The binder covered a patch of the ribonuclease P protein component from Candidatus Schekmanbacteria where a helix lay beside several strands. The surface mixed lysines and arginines with exposed leucine, methionine and aromatic side chains. Structures and outcomes alike were computed, so every statement about binding is a prediction from a modeled interface, not a measurement.

Target sequence: MEKVNSLKPIERIKRNSEFKLVLGKGERVESGNLIFYFAENQLGFSRIGLSLSKKTGNAVKRNRIKRLIREVFRRKKKGFKKGYDIVVMCRKTIPEIKLTQMEIIFSRALSISKILQEENF

Starting minibinder, 64 residues: MSEEEKRLRQFRGFLRFLLDFYRRFLEKVRERGGKPTEEEIKEYLAKIEDFITIYLQDPDLFPQ

The predicted pose of the binder on its target:
């Protein structure tokens, strides 16, 4: 089976300066064992960056969690009217969760966010 | 470049990032007026802890 659910390259935050900008000026929101940073960008589309601790688990577990986060992002970005840079990180072990649980975690973070209030009507 | 030199550049980049973040925090408080609130200080420290975690686990994110 091939790895099929990758985001487009432009939808990933690749430049270190852009990643650091989201960390420095972004809004921090906790949901579950994840930490979200939100910042509006001027690109007309949304991007995501991930920083998962090695304490999250072995490489297989980390890659599975990254895939879940990216899949939820792919679904949620369709509803955004503006472009956002989103960084998701974790400092601790994440329990084994399903896609539906990840969607709940992500949605709660969006609902708490002051920057995304207009998106949540 | 040696591994040691690379680590020193990454560490210096991280320190500059922290100093810039501290400066922006002070500017934000000054623009609002008054002293930092307990909530602002808690958020600031929580972000510092995040940045330290990110640096220790992925120092390549910080400048060469």
């Amino acid at each position: 089976m091939e790895k099929v659910n990758s985001l487009k390259p432009i939808e990933r935050i690749k430049r270190n300066s852009e990643f650091k900008l989201v960390l420095g000026k972004g809004e921090r929101v906790e949901s579950g064992n994840l930490i979200f940073y939100f910042a509006e960008n001027q690109l007309g589309f949304s991007r995501i960056g991930l920083s998962l601790s090695k304490k999250t688990g072995n490489a297989v577990k980390r890659n599975r969690i990254k895939r879940l986060i990216r899949e939820v992002f792919r679904r949620k970005k369709k509803g955004f009217k503006k472009g956002y840079d989103i960084v998701v990180m974790c400092r601790k072990t994440i329990p084994e969760i399903k896609l539906t649980q990840m969607e709940i975690i992500f949605s709660r973070a969006l609902s708490i966010s002051k920057i995304l209030q207009e998106e949540n009507f | 470049m040696s591994e040691e030199e690379k680590r020193l550049r990454q560490f210096r980049g991280f320190l500059r990032f922290l100093l810039d973040f501290y400066r922006r925090f002070l500017e934000k408080v000054r623009e609002r007026g008054g002293k930092p609130t307990e909530e602002e200080i808690k958020e600031y420290l929580a972000k510092i802890e995040d940045f330290i975690t990110i640096y220790l686990q992925d120092p390549d994110l910080f400048p060469q």

The binder's second helix lay across the target's Leu23, Arg28, Tyr37, Met89 and Arg91. Its first helix met the target's Lys20 and Gly24, and its terminal loop reached the target's Asn16, Phe19 and Lys20. A script chose the binder edits, and each candidate was built from and compared with the working design, the best so far.

The first candidate carried Thr53Glu in the second helix and Leu61Ile in the loop. The threonine had rested against the target's Met89 and Arg91, the leucine against its Asn16 and Phe19. Predicted affinity increased, and this became the working design. Glu53 formed a salt bridge with the target's Lys55, while Ile61 added contact with its Lys20. An acid plausibly suited this basic edge, though either edit could have helped.

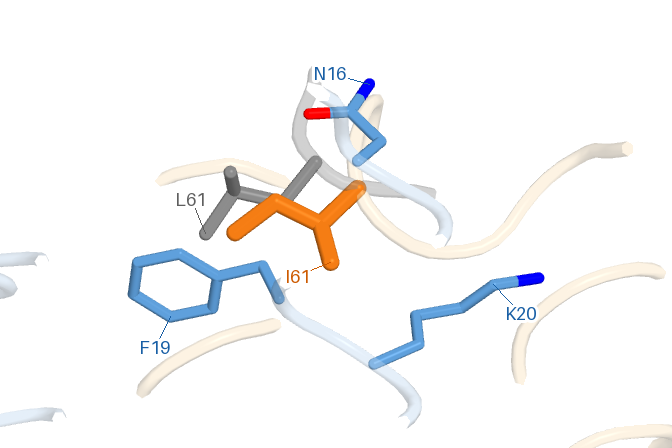
Leu61Ile beside the target's Asn16, Phe19 and Lys20, with the old side chain gray, the new one orange and target residues blue. In every panel, a dashed line is a polar contact in that particular model; a bond that most other predictions lack is treated as absent in the text.

Next came Phe17Ile, Phe51Met and Glu53Asp. On the target, the first helix's Phe17 had touched Lys20 and Gly24, the second helix's Phe51 had touched Leu23 and Tyr37, and Glu53 had paired with Lys55. The candidate was predicted to bind far worse and was dropped. No reliable pose emerged, so lost aromatic packing and a shorter acid remained only possible explanations.

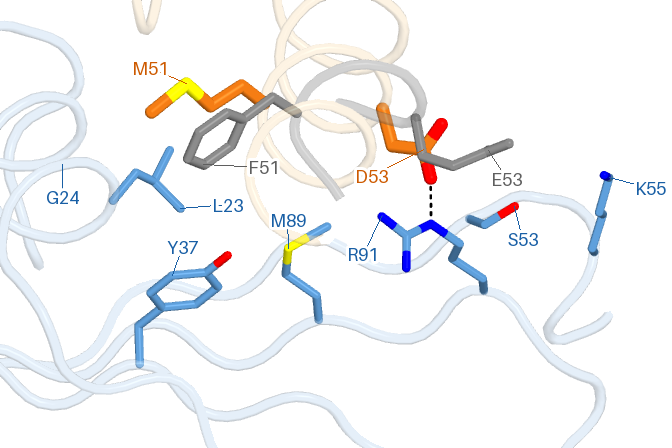
Glu53Asp and Phe51Met with the target's Leu23, Tyr37, Lys55 and Arg91.

Glu43Lys, Ala46Ser and Lys47Ser changed the second helix. The glutamate had grazed the target's Arg28 and the alanine had leaned on it, while the lysine had touched the target's Arg28 and Tyr37 and hydrogen-bonded to its Gly26 backbone. By the model this candidate was more likely to bind, and it became the working design. Lys43 hydrogen-bonded to the backbone of the target's Arg28 and Ser47 to its Tyr37, while Ser46 made only glancing contact. The new bonds may have outweighed those given up.

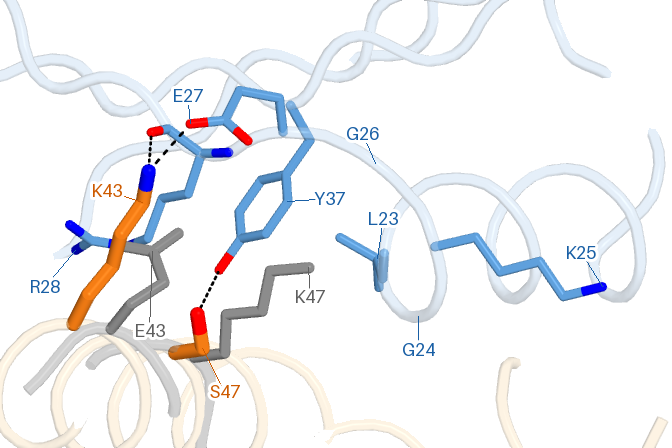
Lys47Ser and Glu43Lys near the target's Gly26, Arg28 and Tyr37.

The fourth candidate combined Arg7Glu, Ile54Val and Pro63Ala. Arg7, in the first helix, had no lasting target contact. Ile54, in the second, had sat against the target's Leu23 and Met89, and the loop's Pro63 had brushed its Lys20. Predicted binding improved, and all three edits were carried forward. Val54 kept the same hydrophobic partners, while Glu7 and Ala63 stayed clear of the target. The contacts did not explain the gain, though a more negative binder might suit a basic target.

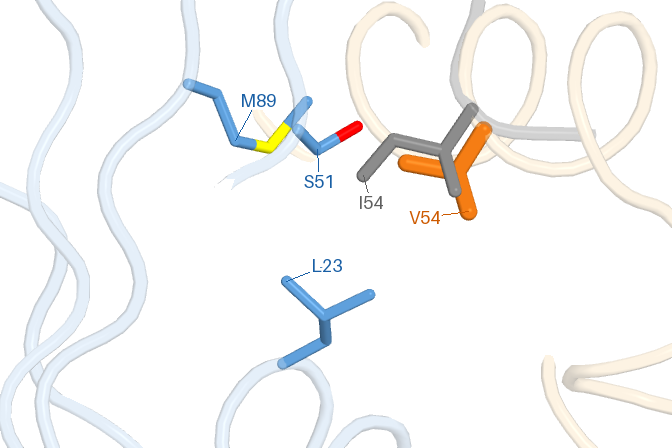
Ile54Val among the target's Leu23, Ser51 and Met89.

Asp50Gln, Gln57Glu and Phe62Tyr followed. From the second helix, Asp50 had formed salt bridges with the target's Arg28 and Arg91, hydrogen-bonded to its Tyr37 and touched its Ile35 and Met89. Gln57 had skimmed the target's Ser53 and Lys54, and the loop's Phe62 had lain against its Lys20. Predicted affinity fell sharply, and the working design stood. The model could not place the binder with confidence. Neutralizing an acid between arginines was the likeliest cause, though it was not isolated.

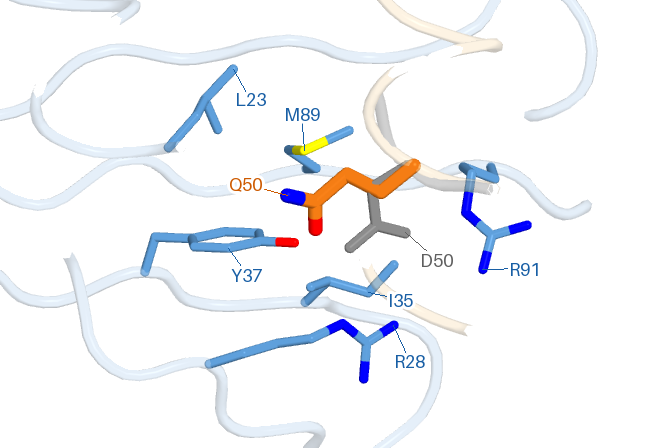
Asp50Gln laid onto the earlier design's pose, with the target's Arg28, Tyr37 and Arg91.

The sixth candidate carried Arg24Asp, Ser47Arg and Gln57Asn. Arg24, in the first helix, had sat against the like-charged Lys25 of the target, Ser47 had bonded to the target's Tyr37, and Gln57 had been marginal. Predicted affinity was essentially unchanged, and the edits were not kept. Asp24 paired with the target's Lys25, Arg47 bonded to its Leu23 and Gly26 backbone, and Asn57 touched its Ser53. However, the binder's Lys43 left the target's Arg28, and Phe51 left its Tyr37. Gains and losses seemed to cancel.

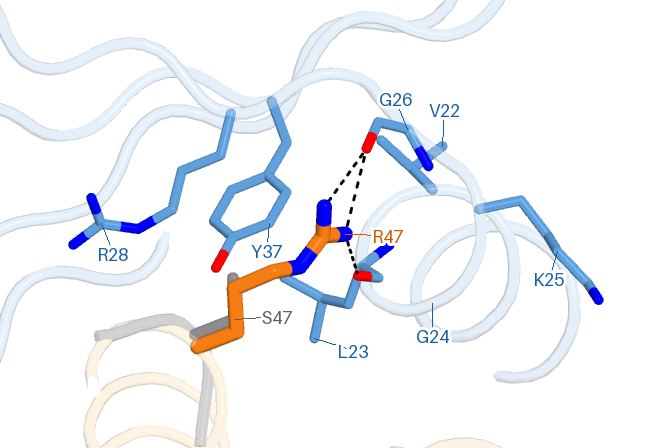
Ser47Arg beside the target's Leu23, Gly26, Arg28 and Tyr37.

Lys43Phe and Glu49Ala replaced second-helix residues that had engaged the target's Arg28 backbone and Arg91 side chain, respectively. The candidate was predicted to bind worse and was set aside. Phe43 still touched the target's Arg28 but could not hydrogen-bond to it, Ala49 could not form a salt bridge, and the binder's Ser47 lost its bond to the target's Tyr37. Nonpolar side chains apparently served this polar region poorly.

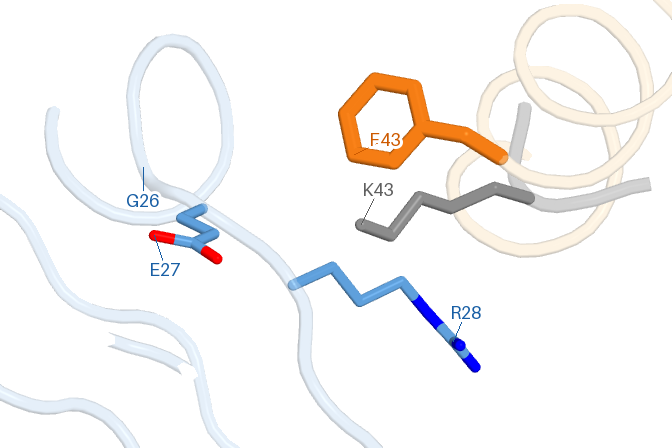
Lys43Phe next to the target's Gly26, Glu27 and Arg28.

Ser46Pro and Glu53Gly came next. The serine had only brushed the target's Arg28, Glu30 and Arg91, whereas the glutamate had engaged its Ser53, Lys55 and Arg91. The model judged this candidate less likely to bind, and it was discarded. Pro46 hardly met the target, Gly53 made no lasting contact, and the binder's Lys43 came away from the target's Arg28. Besides the lost salt bridge, proline and glycine may both have unsettled the helix.

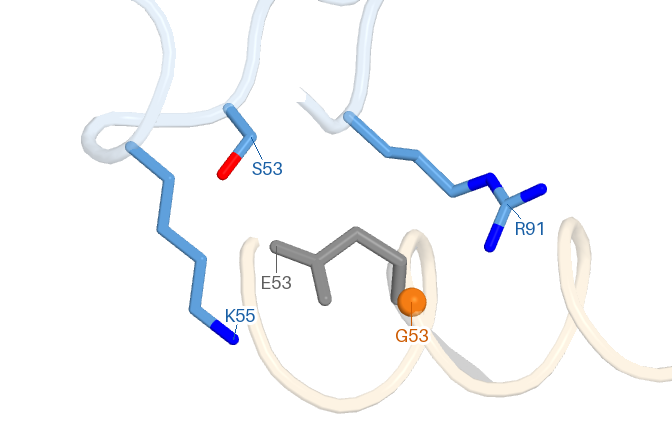
Glu53Gly with the target's Ser53, Lys55 and Arg91.

The ninth candidate paired Ser47Val with Ile61Val. Ser47 had hydrogen-bonded to the target's Tyr37, and Ile61 had nestled against its Asn16, Phe19 and Lys20. Predicted affinity decreased steeply, so neither edit was kept. Both valines made only faint contact, and the binder's Lys43 and Phe51 lost the target's Arg28 and Tyr37, respectively. Removing a hydroxyl at one site and shortening a side chain at the other probably loosened the fit.

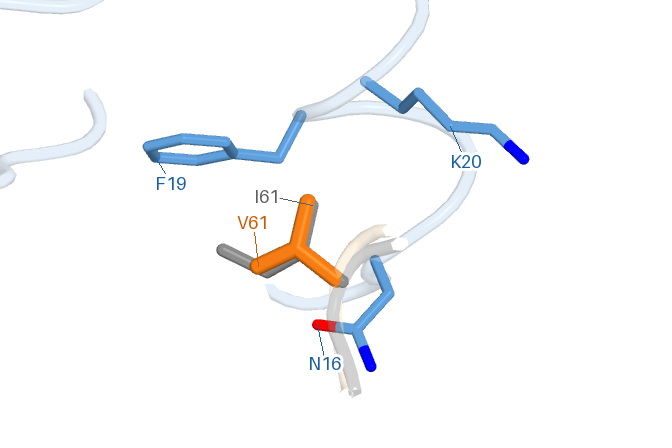
Ile61Val against the target's Asn16, Phe19 and Lys20.

Arg24Glu and Phe51Gln altered the arginine beside the target's Lys25 and the ring resting on its Leu23 and Tyr37. This candidate was predicted to bind worse and went no further. Glu24 gained a salt bridge with the target's Lys25, but Gln51 scarcely reached its Leu23, and the binder's Ser47 bond disappeared. The peripheral charge pair seemingly could not make up for lost hydrophobic packing.

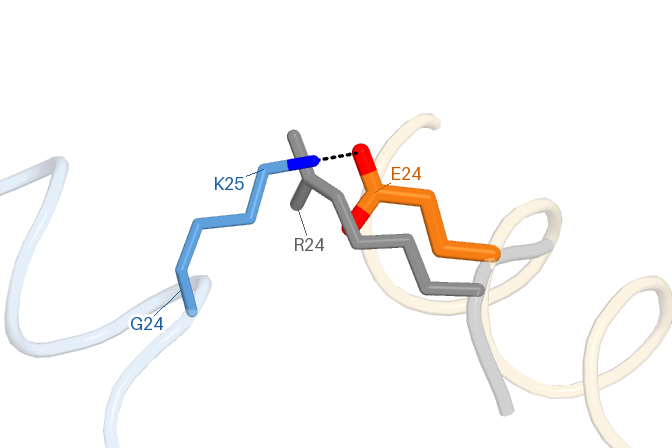
Arg24Glu near the target's Gly24 and Lys25.

Arg24Lys, Lys43Ala and Ile61Asn were tried together. On the target, the old residues had touched Lys25, Arg28 and the Asn16, Phe19 and Lys20 cluster, respectively. The candidate was much less likely to bind, by the model, and was dropped. Lys24 and Asn61 only grazed the target, and Ala43 lost steady contact. Although the binder's Gln57 gained a bond to the backbone of the target's Ser53, thinner contact elsewhere probably mattered more.

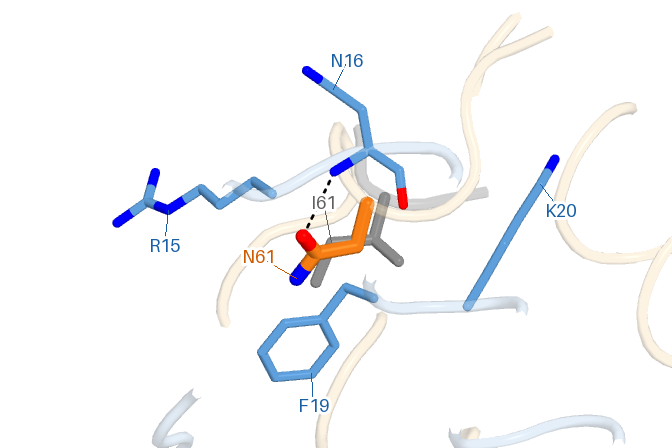
Ile61Asn with the target's Arg15, Asn16, Phe19 and Lys20.

The twelfth candidate carried Lys43Tyr, Gln57Asn and Ile61Leu. Lys43 had bonded to the target's Arg28 backbone, Gln57 had skimmed its Ser53 and Lys54, and Ile61 had lain along its helix. Predicted affinity decreased, leaving the working design in place. Each replacement kept its predecessor's partners, but the binder's Ser47 and Glu53 lost their hydrogen bonds to the target's Tyr37 and Ser53. Small changes in fit may have spread to neighbors.

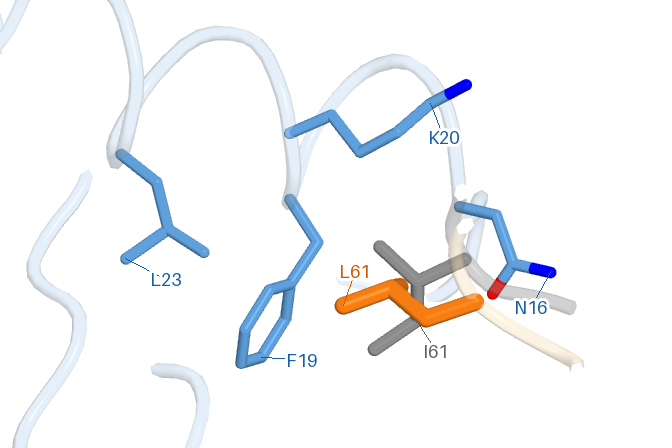
Ile61Leu among the target's Asn16, Phe19, Lys20 and Leu23.

Arg24Asp returned, with Ser47Pro and Leu56Glu. Arg24 had faced the target's Lys25, Ser47 had bonded to its Tyr37, and Leu56, in the second helix, had no regular partner. The model predicted worse binding, and the edits were left behind. Asp24 again formed its salt bridge, and Glu56 stayed clear of the target. Pro47 made little contact, while the binder's Lys43 and Glu49 lost their links to the target's arginines, perhaps because proline distorted their helix.

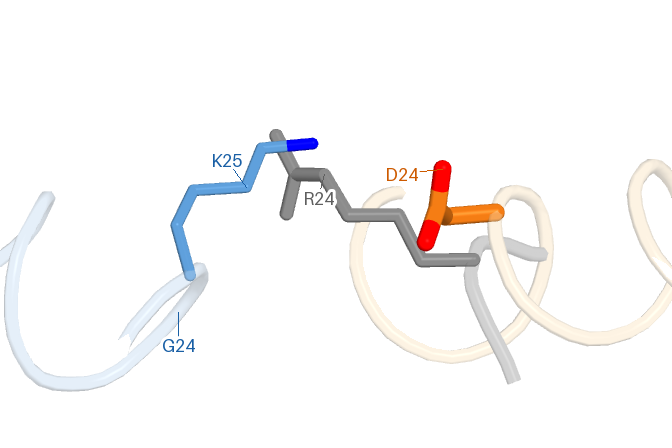
Arg24Asp beside the target's Gly24 and Lys25.

Lys43Thr, Glu49Gln and Asp50Gln replaced the lysine at the target's Arg28 backbone, the acid paired with its Arg91, and the acid bridging both arginines. Predicted affinity dropped drastically, and the candidate was discarded. No dependable pose was found. Removing both negative charges facing the arginines was a plausible cause.

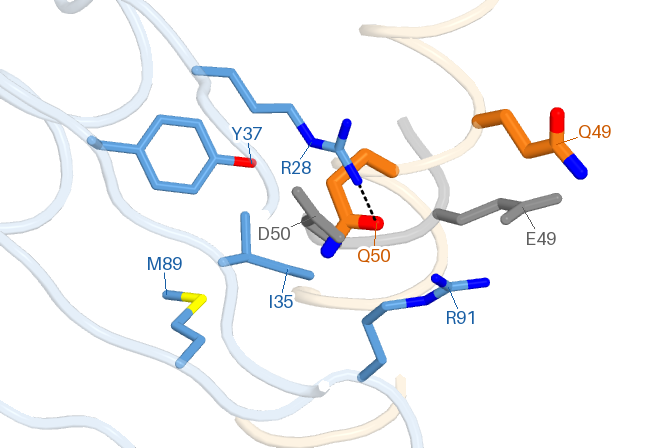
Asp50Gln and Glu49Gln with the target's Arg28, Tyr37 and Arg91.

The fifteenth candidate combined Ser46Lys, Phe51Trp and Asp60Leu. Ser46 had been marginal, Phe51 had covered the target's Leu23 and Tyr37, and the loop's Asp60 had bonded through its own backbone to the target's Asn16. It was predicted to bind much worse and was not kept. Lys46 paired with the target's Glu30 but crowded its like-charged Arg28, Trp51 traded the target's Tyr37 for Gly24, and Leu60 kept the backbone bond. The binder's Glu49 salt bridge and Val54 contact with the target's Leu23 vanished, suggesting that repulsion or bulk disturbed the helix's seating.

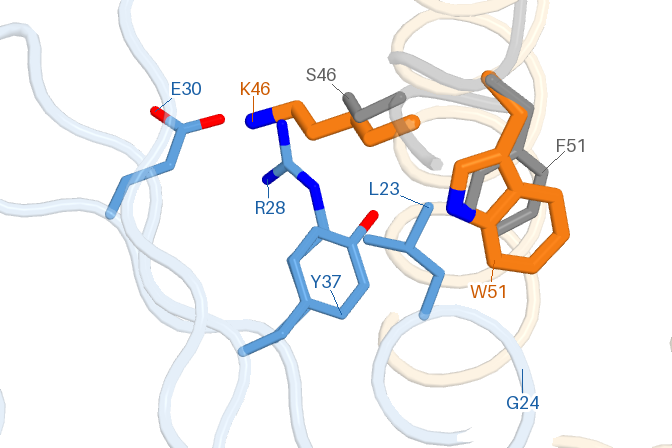
Phe51Trp and Ser46Lys with the target's Leu23, Arg28, Glu30 and Tyr37.

Ser47Trp, Asp50Tyr and Ile61Tyr put aromatic rings where the binder had bonded to the target's Tyr37, bridged its arginines and touched its Phe19. By the model, binding became far less likely, and the working design was retained. The binder had no trustworthy placement. Crowding and the missing Asp50 charge could each have contributed.

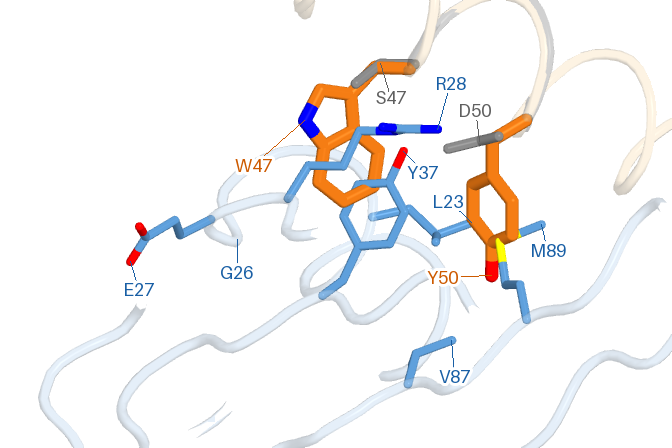
Asp50Tyr and Ser47Trp laid onto the earlier design's pose, with the target's Arg28, Tyr37 and Met89.

Lys42Arg accompanied another pairing of Lys43Tyr and Ile61Leu. Lys42, in the second helix, had no steady partner, Lys43 had held the target's Arg28, and Ile61 had touched its Asn16, Phe19 and Lys20. Predicted affinity declined, and the candidate was set aside. Arg42 stayed off the target and the other replacements kept their contacts, but the binder's Ser47 bond again disappeared. The repeat cast suspicion on the shared pair without separating its members.

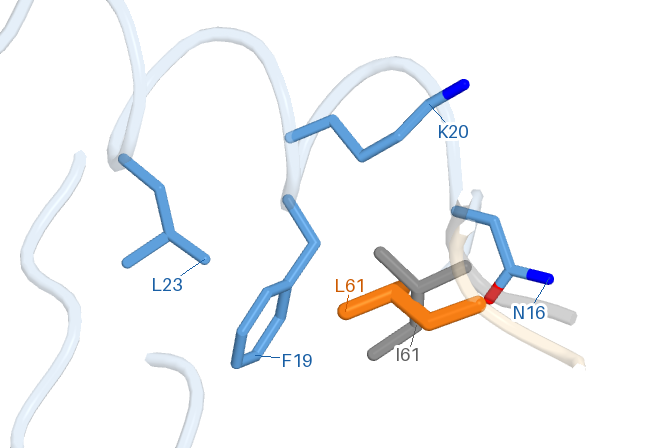
Ile61Leu near the target's Asn16, Phe19, Lys20 and Leu23.

Phe21Met, Glu53Asp and Phe62His changed the first-helix ring over the target's Gly24, the acid reaching its Ser53 and Lys55, and the loop ring against its Lys20. The candidate was predicted to bind far worse and was dropped. The pose shifted, Met21 and His62 lost steady contact, and Asp53 paired with the target's Arg91 instead of Lys55. The binder's Ser47 and Phe51 also left the target's Tyr37. The rings and the longer acid may together have held the binder in register.

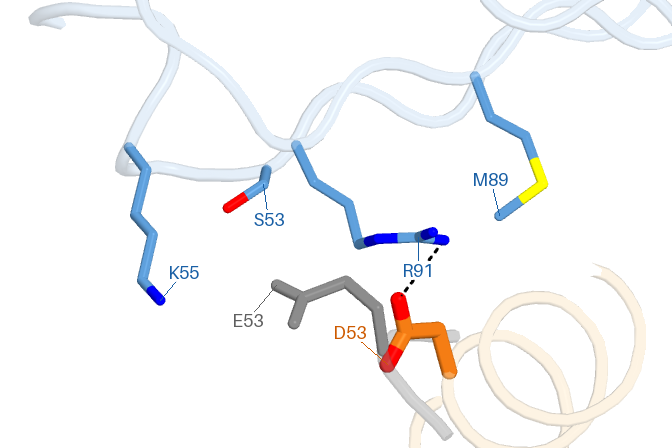
Glu53Asp with the target's Ser53, Lys55, Met89 and Arg91.

The best design overall was the fourth candidate, carrying Arg7Glu, Glu43Lys, Ala46Ser, Lys47Ser, Thr53Glu, Ile54Val, Leu61Ile and Pro63Ala. It was predicted to bind far better than the start, with a confidently modeled interface.

Final sequence: MSEEEKELRQFRGFLRFLLDFYRRFLEKVRERGGKPTEEEIKKYLSSIEDFIEVYLQDPDIFAQ

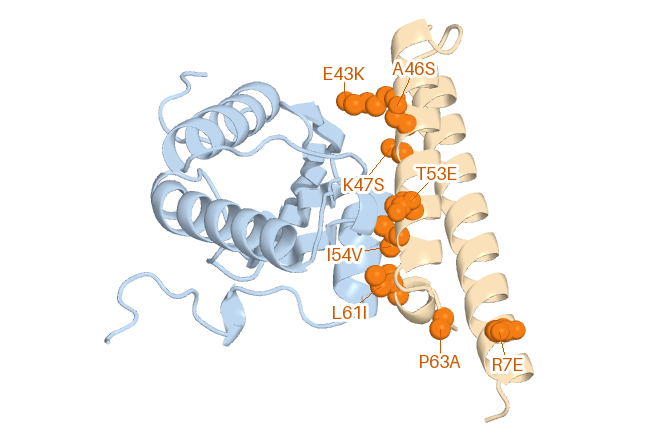
The whole final complex, target pale blue and binder pale orange, with side chains that differ from the start as orange spheres.

Since edits always came in groups, single-position preferences remained inferences. The predictions favored acids along the binder's second helix: Asp50 between the target's Arg28 and Arg91, Glu49 beside its Arg91, and Glu53 long enough to reach its Lys55. Every candidate that replaced Asp50 lacked a reliable pose. The binder's Lys43 and Ser47 supplied hydrogen bonds to the target's Arg28 backbone and Tyr37.

The predictions also favored closely fitted hydrophobic side chains: the binder's Phe51 and Val54 around the target's Leu23, Tyr37 and Met89, Phe17 and Phe21 over its Gly24, and Ile61 and Phe62 by its Lys20. An acid at binder position 24 paired with the target's Lys25 but never came with a net predicted gain. The models argued against neutralizing the central acids, putting proline or glycine in the second helix, shrinking Ile61, replacing the interface phenylalanines, and adding bulky rings near the target's Tyr37.